# Swapping side chains in a minibinder for ribonuclease VapC

The target is the bacterial ribonuclease VapC.

Target sequence: MPGTLVDANVWIAAVFTTHPCHRRARTALQKATPAAPAVFCRSTQQSFLRLASTPALLKAYGAEGVSNRDALVALDALLALPQVCEREEPPGLVAQWRRLAARETASLKVWMDAYLTAFAINSGLRLVTLDHDFKSYEAHGLELVLLNP

Starting binder: RRERAFESLALAVFIVSQLVPDGSSREEIEEAFEKAVERIVERFGASEEEKRELRKMLKRLLEEFLEERPKKEEEKQ

The predicted pose of the binder on its target:
């Protein structure tokens, strides 16, 4: 079984117990192993930290008062898990990313979605996410695990 | 403050305890807790006294967690 690139929204769901998808995210991360790890890349680390320090999100999940320091503590705890690792950008990422993102429309969201798709494909990883918009990338070779069908 | 180190440890222990893989051994769980402490100490610093206190607290929390493992306890939020 391949490792899995974990989208930031799944990391958030796993950390905040009041999140509607908490149990699904927790289960997915508990099934990962050192041989088939749950993977952070630098972009998902940044996204996780930004989301975990977003006041509106903190209010929604009853976590008002969480600081940037607390967000870093949470990231450090996740990276301490035996099934969690970091991966660097794979070869060919930029070309793949640009091919996937080159749409005829303007879309802010497509840049990150295509980046994570390219990272997963070129690293031989699955992608786990709550975001249905990734379904359109399966035709390009993305192995998708969607936790919020 | 000294309370910040305790709060950071409690947050880290909670996250690790919730997310360790199913079937993890005692040694693997202990290692994950120790790695979390090491990362936090490296990032934020700690005096030798603070490190000693954090490790004592960690050992106590780990023992309580491991002795309750035969049947997983769930804390509903």
């Amino acid at each position: 079984m391949p490792g899995t690139l974990v989208d930031a929204n799944v990391w958030i769901a796993a950390v905040f117990t009041t999140h509607p998808c908490h149990r699904r995210a927790r289960t997915a991360l508990q099934k990962a192993t050192p041989a088939a790890p749950a993977v952070f890349c630098r972009s998902t680390q940044q996204s996780f930290l930004r989301l975990a320090s977003t006041p509106a999100l903190l209010k929604a999940y009853g976590a008002e008062g969480v600081s940037n320091r607390d967000a870093l503590v949470a990231l450090d705890a996740l990276l301490a898990l035996p099934q969690v690792c970091e991966r660097e950008e794979p070869p060919g990422l930029v070309a793949q990313w640009r091919r996937l993102a080159a749409r005829e429309t303007a879309s802010l969201k497509v840049w990150m979605d295509a980046y994570l798709t390219a990272f997963a494909i070129n690293s031989g990883l699955r992608l786990v996410t709550l975001d249905h918009d990734f379904k359109s990338y399966e035709a390009h070779g993305l192995e998708l695990v969607l936790l919020n069908p | 403050r000294r309370e910040r180190a305790f709060e950071s440890l409690a947050l880290a222990v909670f996250i690790v305890s919730q997310l360790v893989p199913d079937g993890s051994s005692r040694e693997e769980i202990e290692e994950a807790f120790e790695k979390a402490v090491e990362r936090i100490v490296e990032r934020f610093g700690a005096s030798e006294e603070e490190k000693r206190e954090l490790r004592k607290m960690l050992k106590r929390l780990l023992e309580e967690f491991l002795e309750e493992r035969p049947k997983k306890e769930e804390e509903k939020q």

All structures and binding effects described here are computer predictions rather than measurements.

## L19->G/I40->H

The swaps L19->G/I40->H are expected to hurt badly compared with the starting binder, our first reference. Binder L19 nestles among target A14, R26, L29 and L81 and makes a backbone hydrogen bond to Q83, while binder I40 rests on target V73. The mutant has no reliable docked structure. Glycine removes the leucine side chain and tends to loosen helices, a plausible cause, though the more polar histidine may contribute.

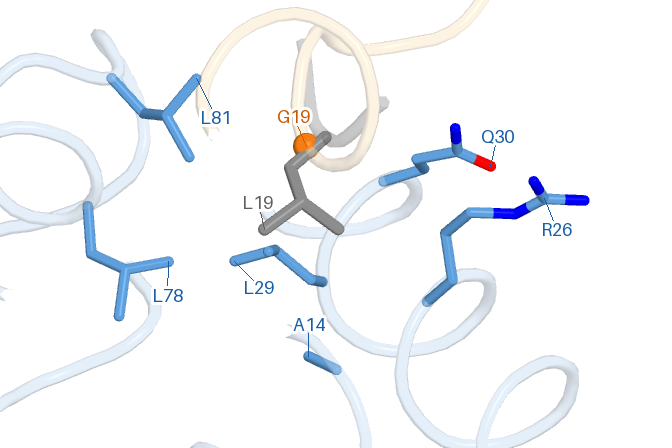
L19->G near target A14, R26, L29 and L81, with the old side chain in gray, the new one in orange and target residues in blue. Here and below, any dashes link polar atoms that lie close in one sampled model; the description keeps to bonds found in a majority of the models.

## S8->F/A12->F

S8->F/A12->F is also predicted to hurt a great deal. On the binder's first helix, S8 lies against target V73, and A12 just grazes V73 and A77. With two phenylalanines there, the binder cannot be placed with confidence, perhaps because the gap is too narrow for aromatic rings.

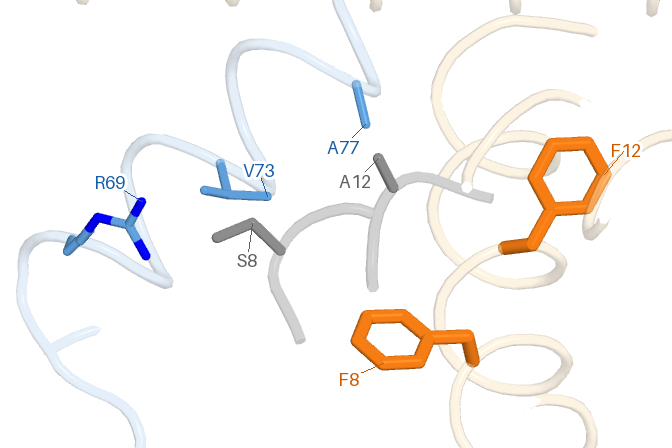
S8->F/A12->F laid onto the reference pose, beside target R69, V73 and A77.

## Q18->W/L19->S

Pairing Q18->W with L19->S is expected to hurt severely. Binder Q18 hydrogen-bonds to target R26, in addition to backbone bonds with R26 and Q30. Tryptophan replaces its amide with a bulky ring, while serine offers little to the nonpolar target surface around binder L19. Either could explain why no convincing complex emerges.

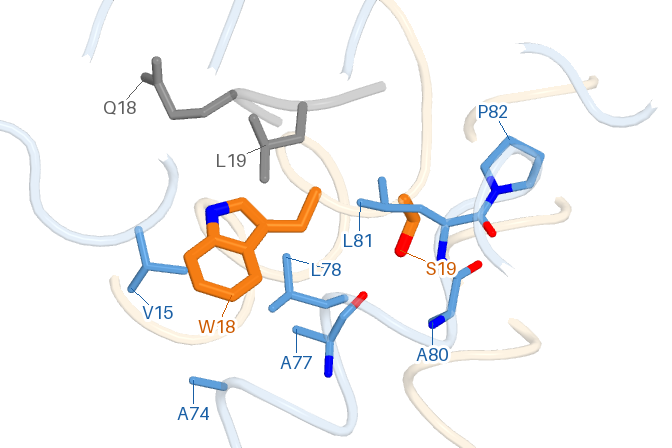
Q18->W/L19->S superimposed on the reference pose, with target V15, A77, L78 and L81.

## L11->M/R43->Y

L11->M/R43->Y is expected to help, and this mutant becomes the reference. Binder M11 keeps leucine's contacts with target D70 and V73 and also reaches A74. Binder Y43 trades arginine's salt bridge to target D76 for a hydrogen bond, stays against L72, and adds packing on V73 and a backbone hydrogen bond to R69. Tyrosine seems to suit this mixed patch, offering a ring to the nonpolar residues and a hydroxyl to the acid.

Elsewhere, binder R4 gains a hydrogen bond to the backbone of target G65, and binder S8 exchanges its contact with target V73 for a hydrogen bond to D70. Binder V20 meets target P82, while binder R39 leaves target L79. Neither swap can be credited alone.

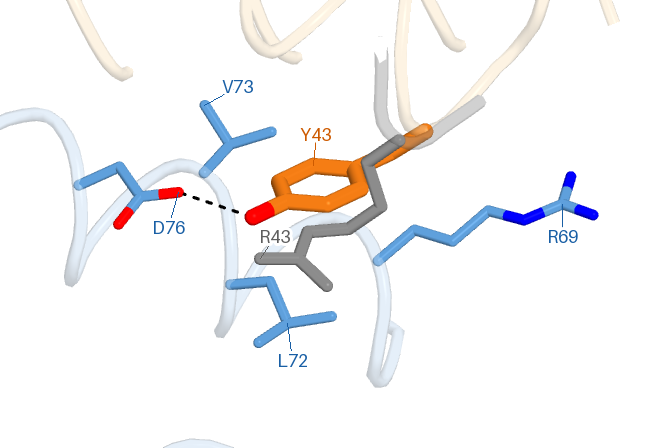
R43->Y among target R69, L72, V73 and D76, with the old binder laid onto the new pose.

## I15->A/L19->P

Against the new reference, I15->A/L19->P is predicted to hurt sharply. Binder I15 fills a hydrophobic patch formed by target V15, A74, A77 and L78, which alanine is probably too short to cover. Proline at 19 removes leucine's reach and may distort the end of the helix. The mutant finds no dependable position on the target.

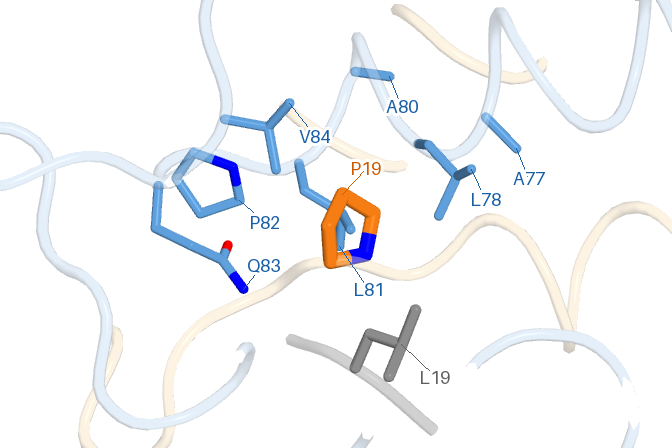
L19->P overlaid on the reference pose, near target L78, L81, P82 and Q83.

## I15->M/Y43->F

I15->M/Y43->F is expected to hurt considerably, leaving the binder's placement uncertain. Phenylalanine lacks the hydroxyl that binder Y43 can offer target D76, and methionine puts a flexible chain where branched I15 meets target V15 and L78. Hydrophobic character alone appears insufficient at one or both positions.

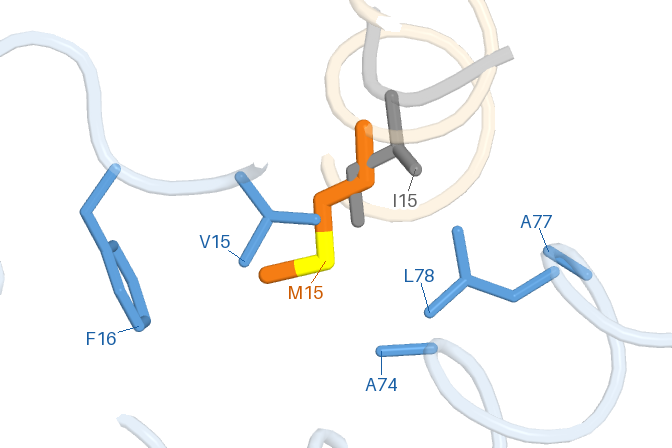
I15->M beside target V15, F16, A74, A77 and L78.

## A12->M/F14->M

The prediction for A12->M/F14->M is that it hurts substantially. Binder M12 now presses on target V73, D76 and A77, where alanine made only glancing contact. However, M14 fails to hold the contact that binder F14 had with target T17. Binder M11 also loses target A74 and binder A32 loses target A80, although binder S8 regains target V73. Extra packing in one place does not guarantee a better interface.

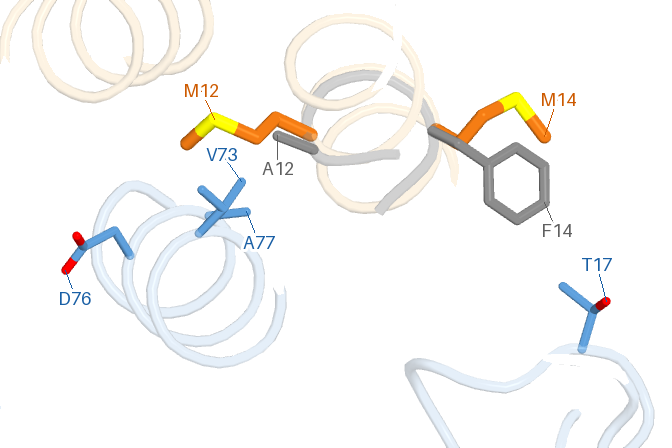
A12->M/F14->M with target T17, V73, D76 and A77.

## P21->H/R39->Y

P21->H/R39->Y is expected to hurt badly. P21, in the binder's loop, leans on target P82 and Q83, while binder R39 lies against target D76. Losing proline may slacken the loop, and tyrosine removes a positive charge beside an acid. The modelled complex is too uncertain to separate these ideas.

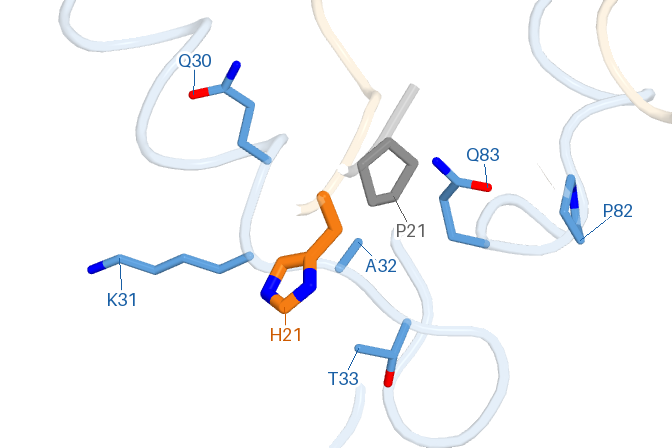
P21->H near target Q30, K31, P82 and Q83.

## L19->M/E28->F

Together, L19->M/E28->F are predicted to hurt greatly. Yet binder M19 keeps all of leucine's partners, and binder F28 touches target P82 as glutamate did. The losses lie elsewhere: binder R4, I15 and V20 let go of target G65, V15 and P82, respectively, while binder S8 and Y43 gain packing on target V73 and D76. The binder may sit differently, but the contacts do not clearly explain so large a setback.

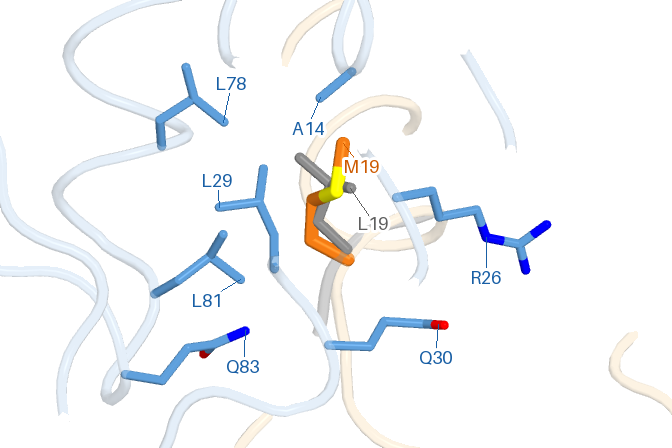
L19->M among target A14, R26, L29, L81 and Q83.

## F14->L/V16->A

F14->L/V16->A is expected to hurt markedly. Binder L14 has no lasting contact to replace phenylalanine's with target T17, and binder A16 only brushes target L81, which valine packed against. The hydrogen bond from binder Q18 to target R26 goes too, as does the contact between binder V20 and target P82. The smaller side chains probably fall short of the surface.

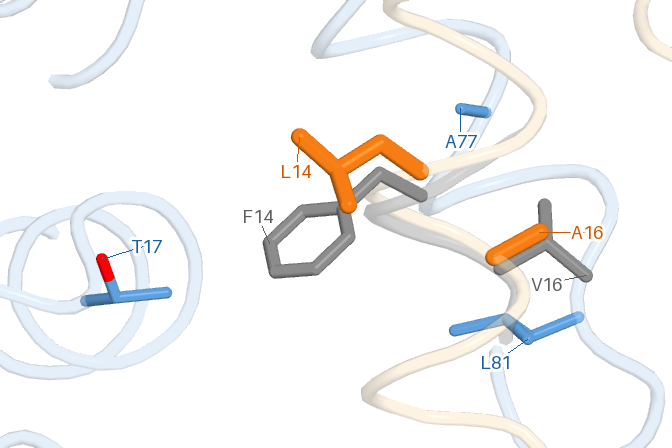
F14->L/V16->A alongside target T17, A77 and L81.

## M11->W/L19->H

With M11->W/L19->H, predicted binding is hurt severely, and no trustworthy complex forms. Tryptophan may be too broad for the spot where binder M11 meets target D70, V73 and A74. Histidine, meanwhile, brings a polar ring to leucine's largely nonpolar site by target L29 and L81.

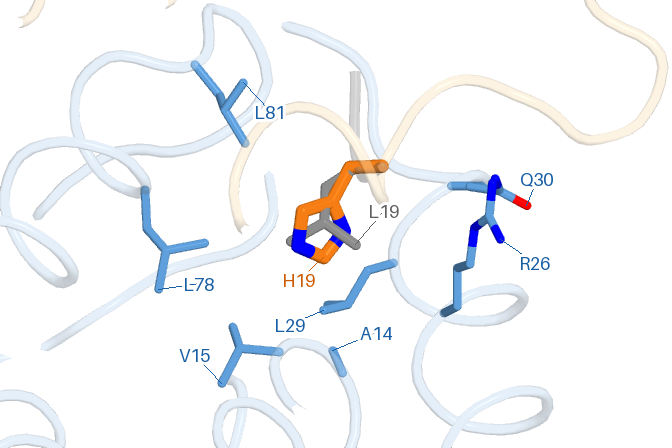
L19->H surrounded by target A14, R26, L29 and L81.

## Q18->D/E28->Q

Q18->D/E28->Q is expected to help, so both swaps enter the reference. Binder D18 keeps the backbone hydrogen bonds to target R26 and Q30, and replaces glutamine's hydrogen bond to R26 with a salt bridge. Binder Q28 still rests on target P82. Binder V16 picks up target A77, while binder P21 slips off target P82.

Pairing an acid with the target's arginine is an appealing explanation, but removing the charge at binder position 28 could also matter.

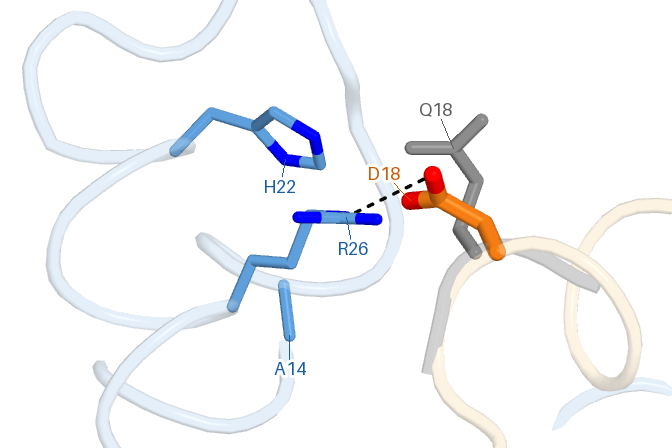
Q18->D next to target A14, H22 and R26.

## F14->M/Q28->L

F14->M/Q28->L is predicted to hurt a great deal. Binder L28 retains the contact with target P82, and binder R39 even gains a salt bridge to target D76, but methionine at 14 again loses target T17. That loss accompanies each replacement of binder F14, suggesting that the ring matters, although a second swap is always present.

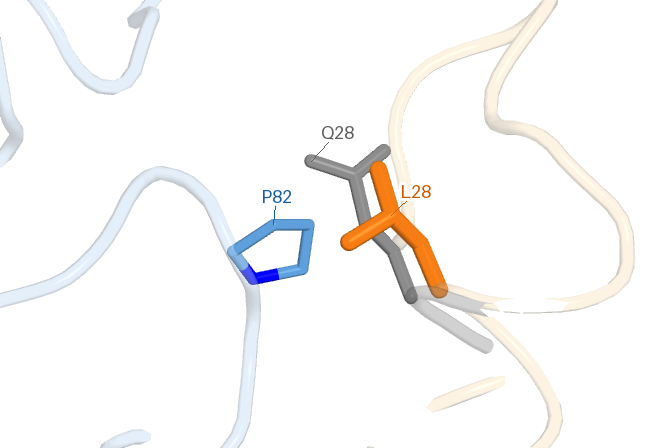
Q28->L against target P82.

## L19->F/D22->V

The combination L19->F/D22->V is expected to hurt sharply, with no clear docking arrangement. Binder D22 only skims target Q30, though valine could alter the loop's shape. Phenylalanine may fit poorly in leucine's niche among target A14, R26, L29 and L81. Smaller, larger and similarly sized replacements for binder L19 have all fared poorly, hinting at a need for its particular shape.

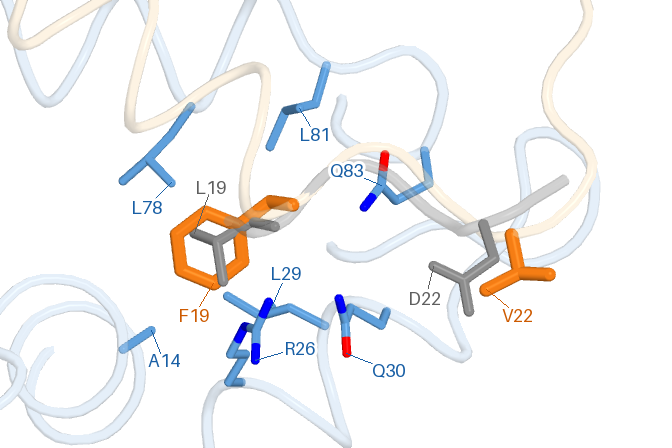
L19->F/D22->V with target R26, L29, Q30, L81 and Q83.

## R39->K/I40->V

R39->K/I40->V is predicted to help and is carried forward as the reference. Binder K39 lies against target D76 and binder V40 against target V73, just as their predecessors did, so the contacts do not explain the gain. The swaps preserve a positive charge and a branched hydrophobic group in slightly smaller side chains.

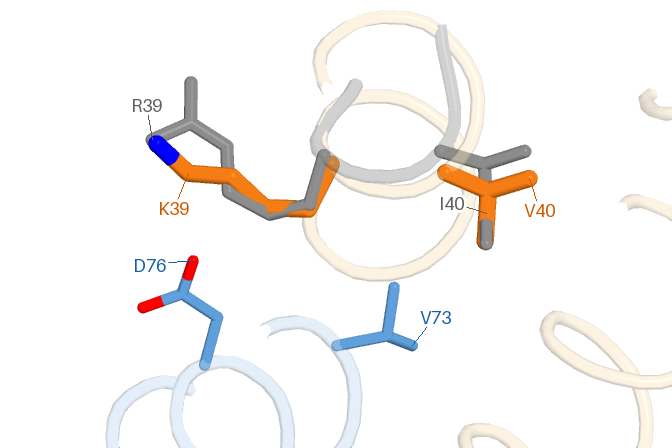
R39->K/I40->V facing target V73 and D76.

## V16->L/V20->M

V16->L/V20->M is expected to make little difference, and the reference stays. Binder L16 covers target A77 and L81 as valine did, while binder M20 keeps target P82 and adds L81. There seems to be room for larger hydrophobic side chains here, with no evident reward for filling it.

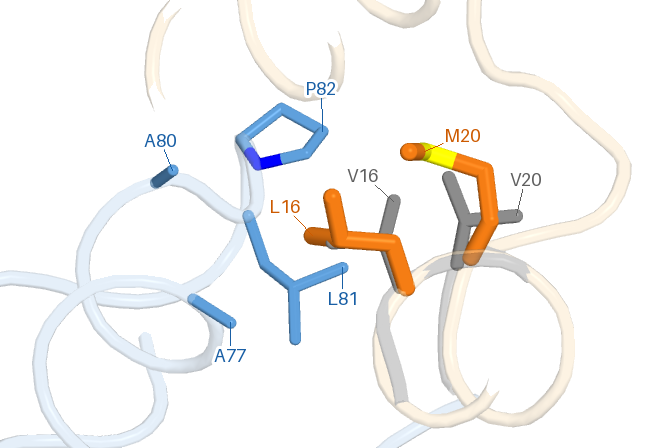
V16->L/V20->M near target A77, A80, L81 and P82.

## S8->D/K39->V

S8->D/K39->V is expected to hurt substantially. Binder S8 hydrogen-bonds to target D70, whereas aspartate puts a negative charge beside that acid and probably repels it. Binder V39 touches target V73 as well as D76 but lacks lysine's positive charge. Binder V40 and A32 also lose their respective contacts with target V73 and A80.

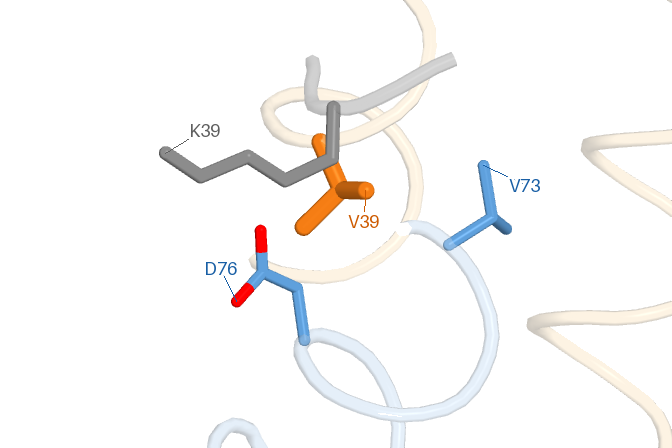
K39->V beside target V73 and D76.

## The resulting binder and what VapC wants

The best design carries L11->M/Q18->D/E28->Q/R39->K/I40->V/R43->Y, which together are expected to help greatly relative to the start. Its interface is predicted with confidence.

Final binder: RRERAFESLAMAVFIVSDLVPDGSSREQIEEAFEKAVEKVVEYFGASEEEKRELRKMLKRLLEEFLEERPKKEEEKQ

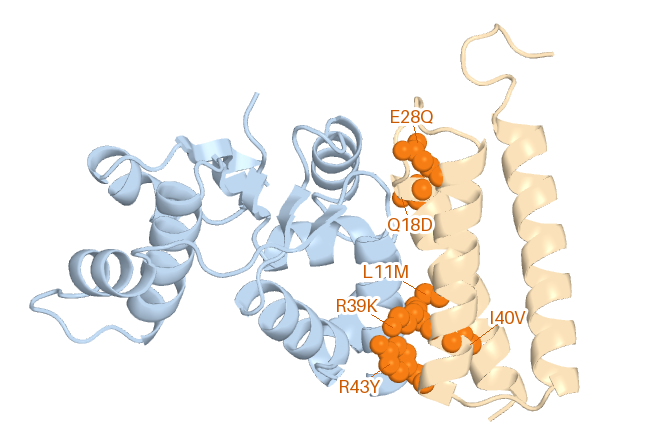
The whole final complex, with the target in pale blue, the binder in pale orange and side chains that differ from the start as orange spheres.

The predictions favor a hydrophobic face on the binder's first helix. Binder L19 sits among target A14, R26, L29 and L81, and binder I15 covers target V15, A74, A77 and L78. Around them, the ring of binder F14 rests on target T17, binder M11 reaches target V73 and A74, and valine or leucine at binder position 16 meets target A77 and L81.

The favored polar residues complement the target's charges: an acid at binder position 18 for target R26, and a small hydrogen-bond donor at position 8, joined by binder R4, for target D70. On the binder's second helix, lysine at 39, valine at 40 and tyrosine at 43 suit the mixed patch around target V73 and D76.

Because the swaps come in pairs, each single-position preference is an inference. With that caution, the predictions argue against replacing binder F14, I15 or L19, crowding positions 8 and 12, removing the positive charge at 39, or placing an acid next to target D70.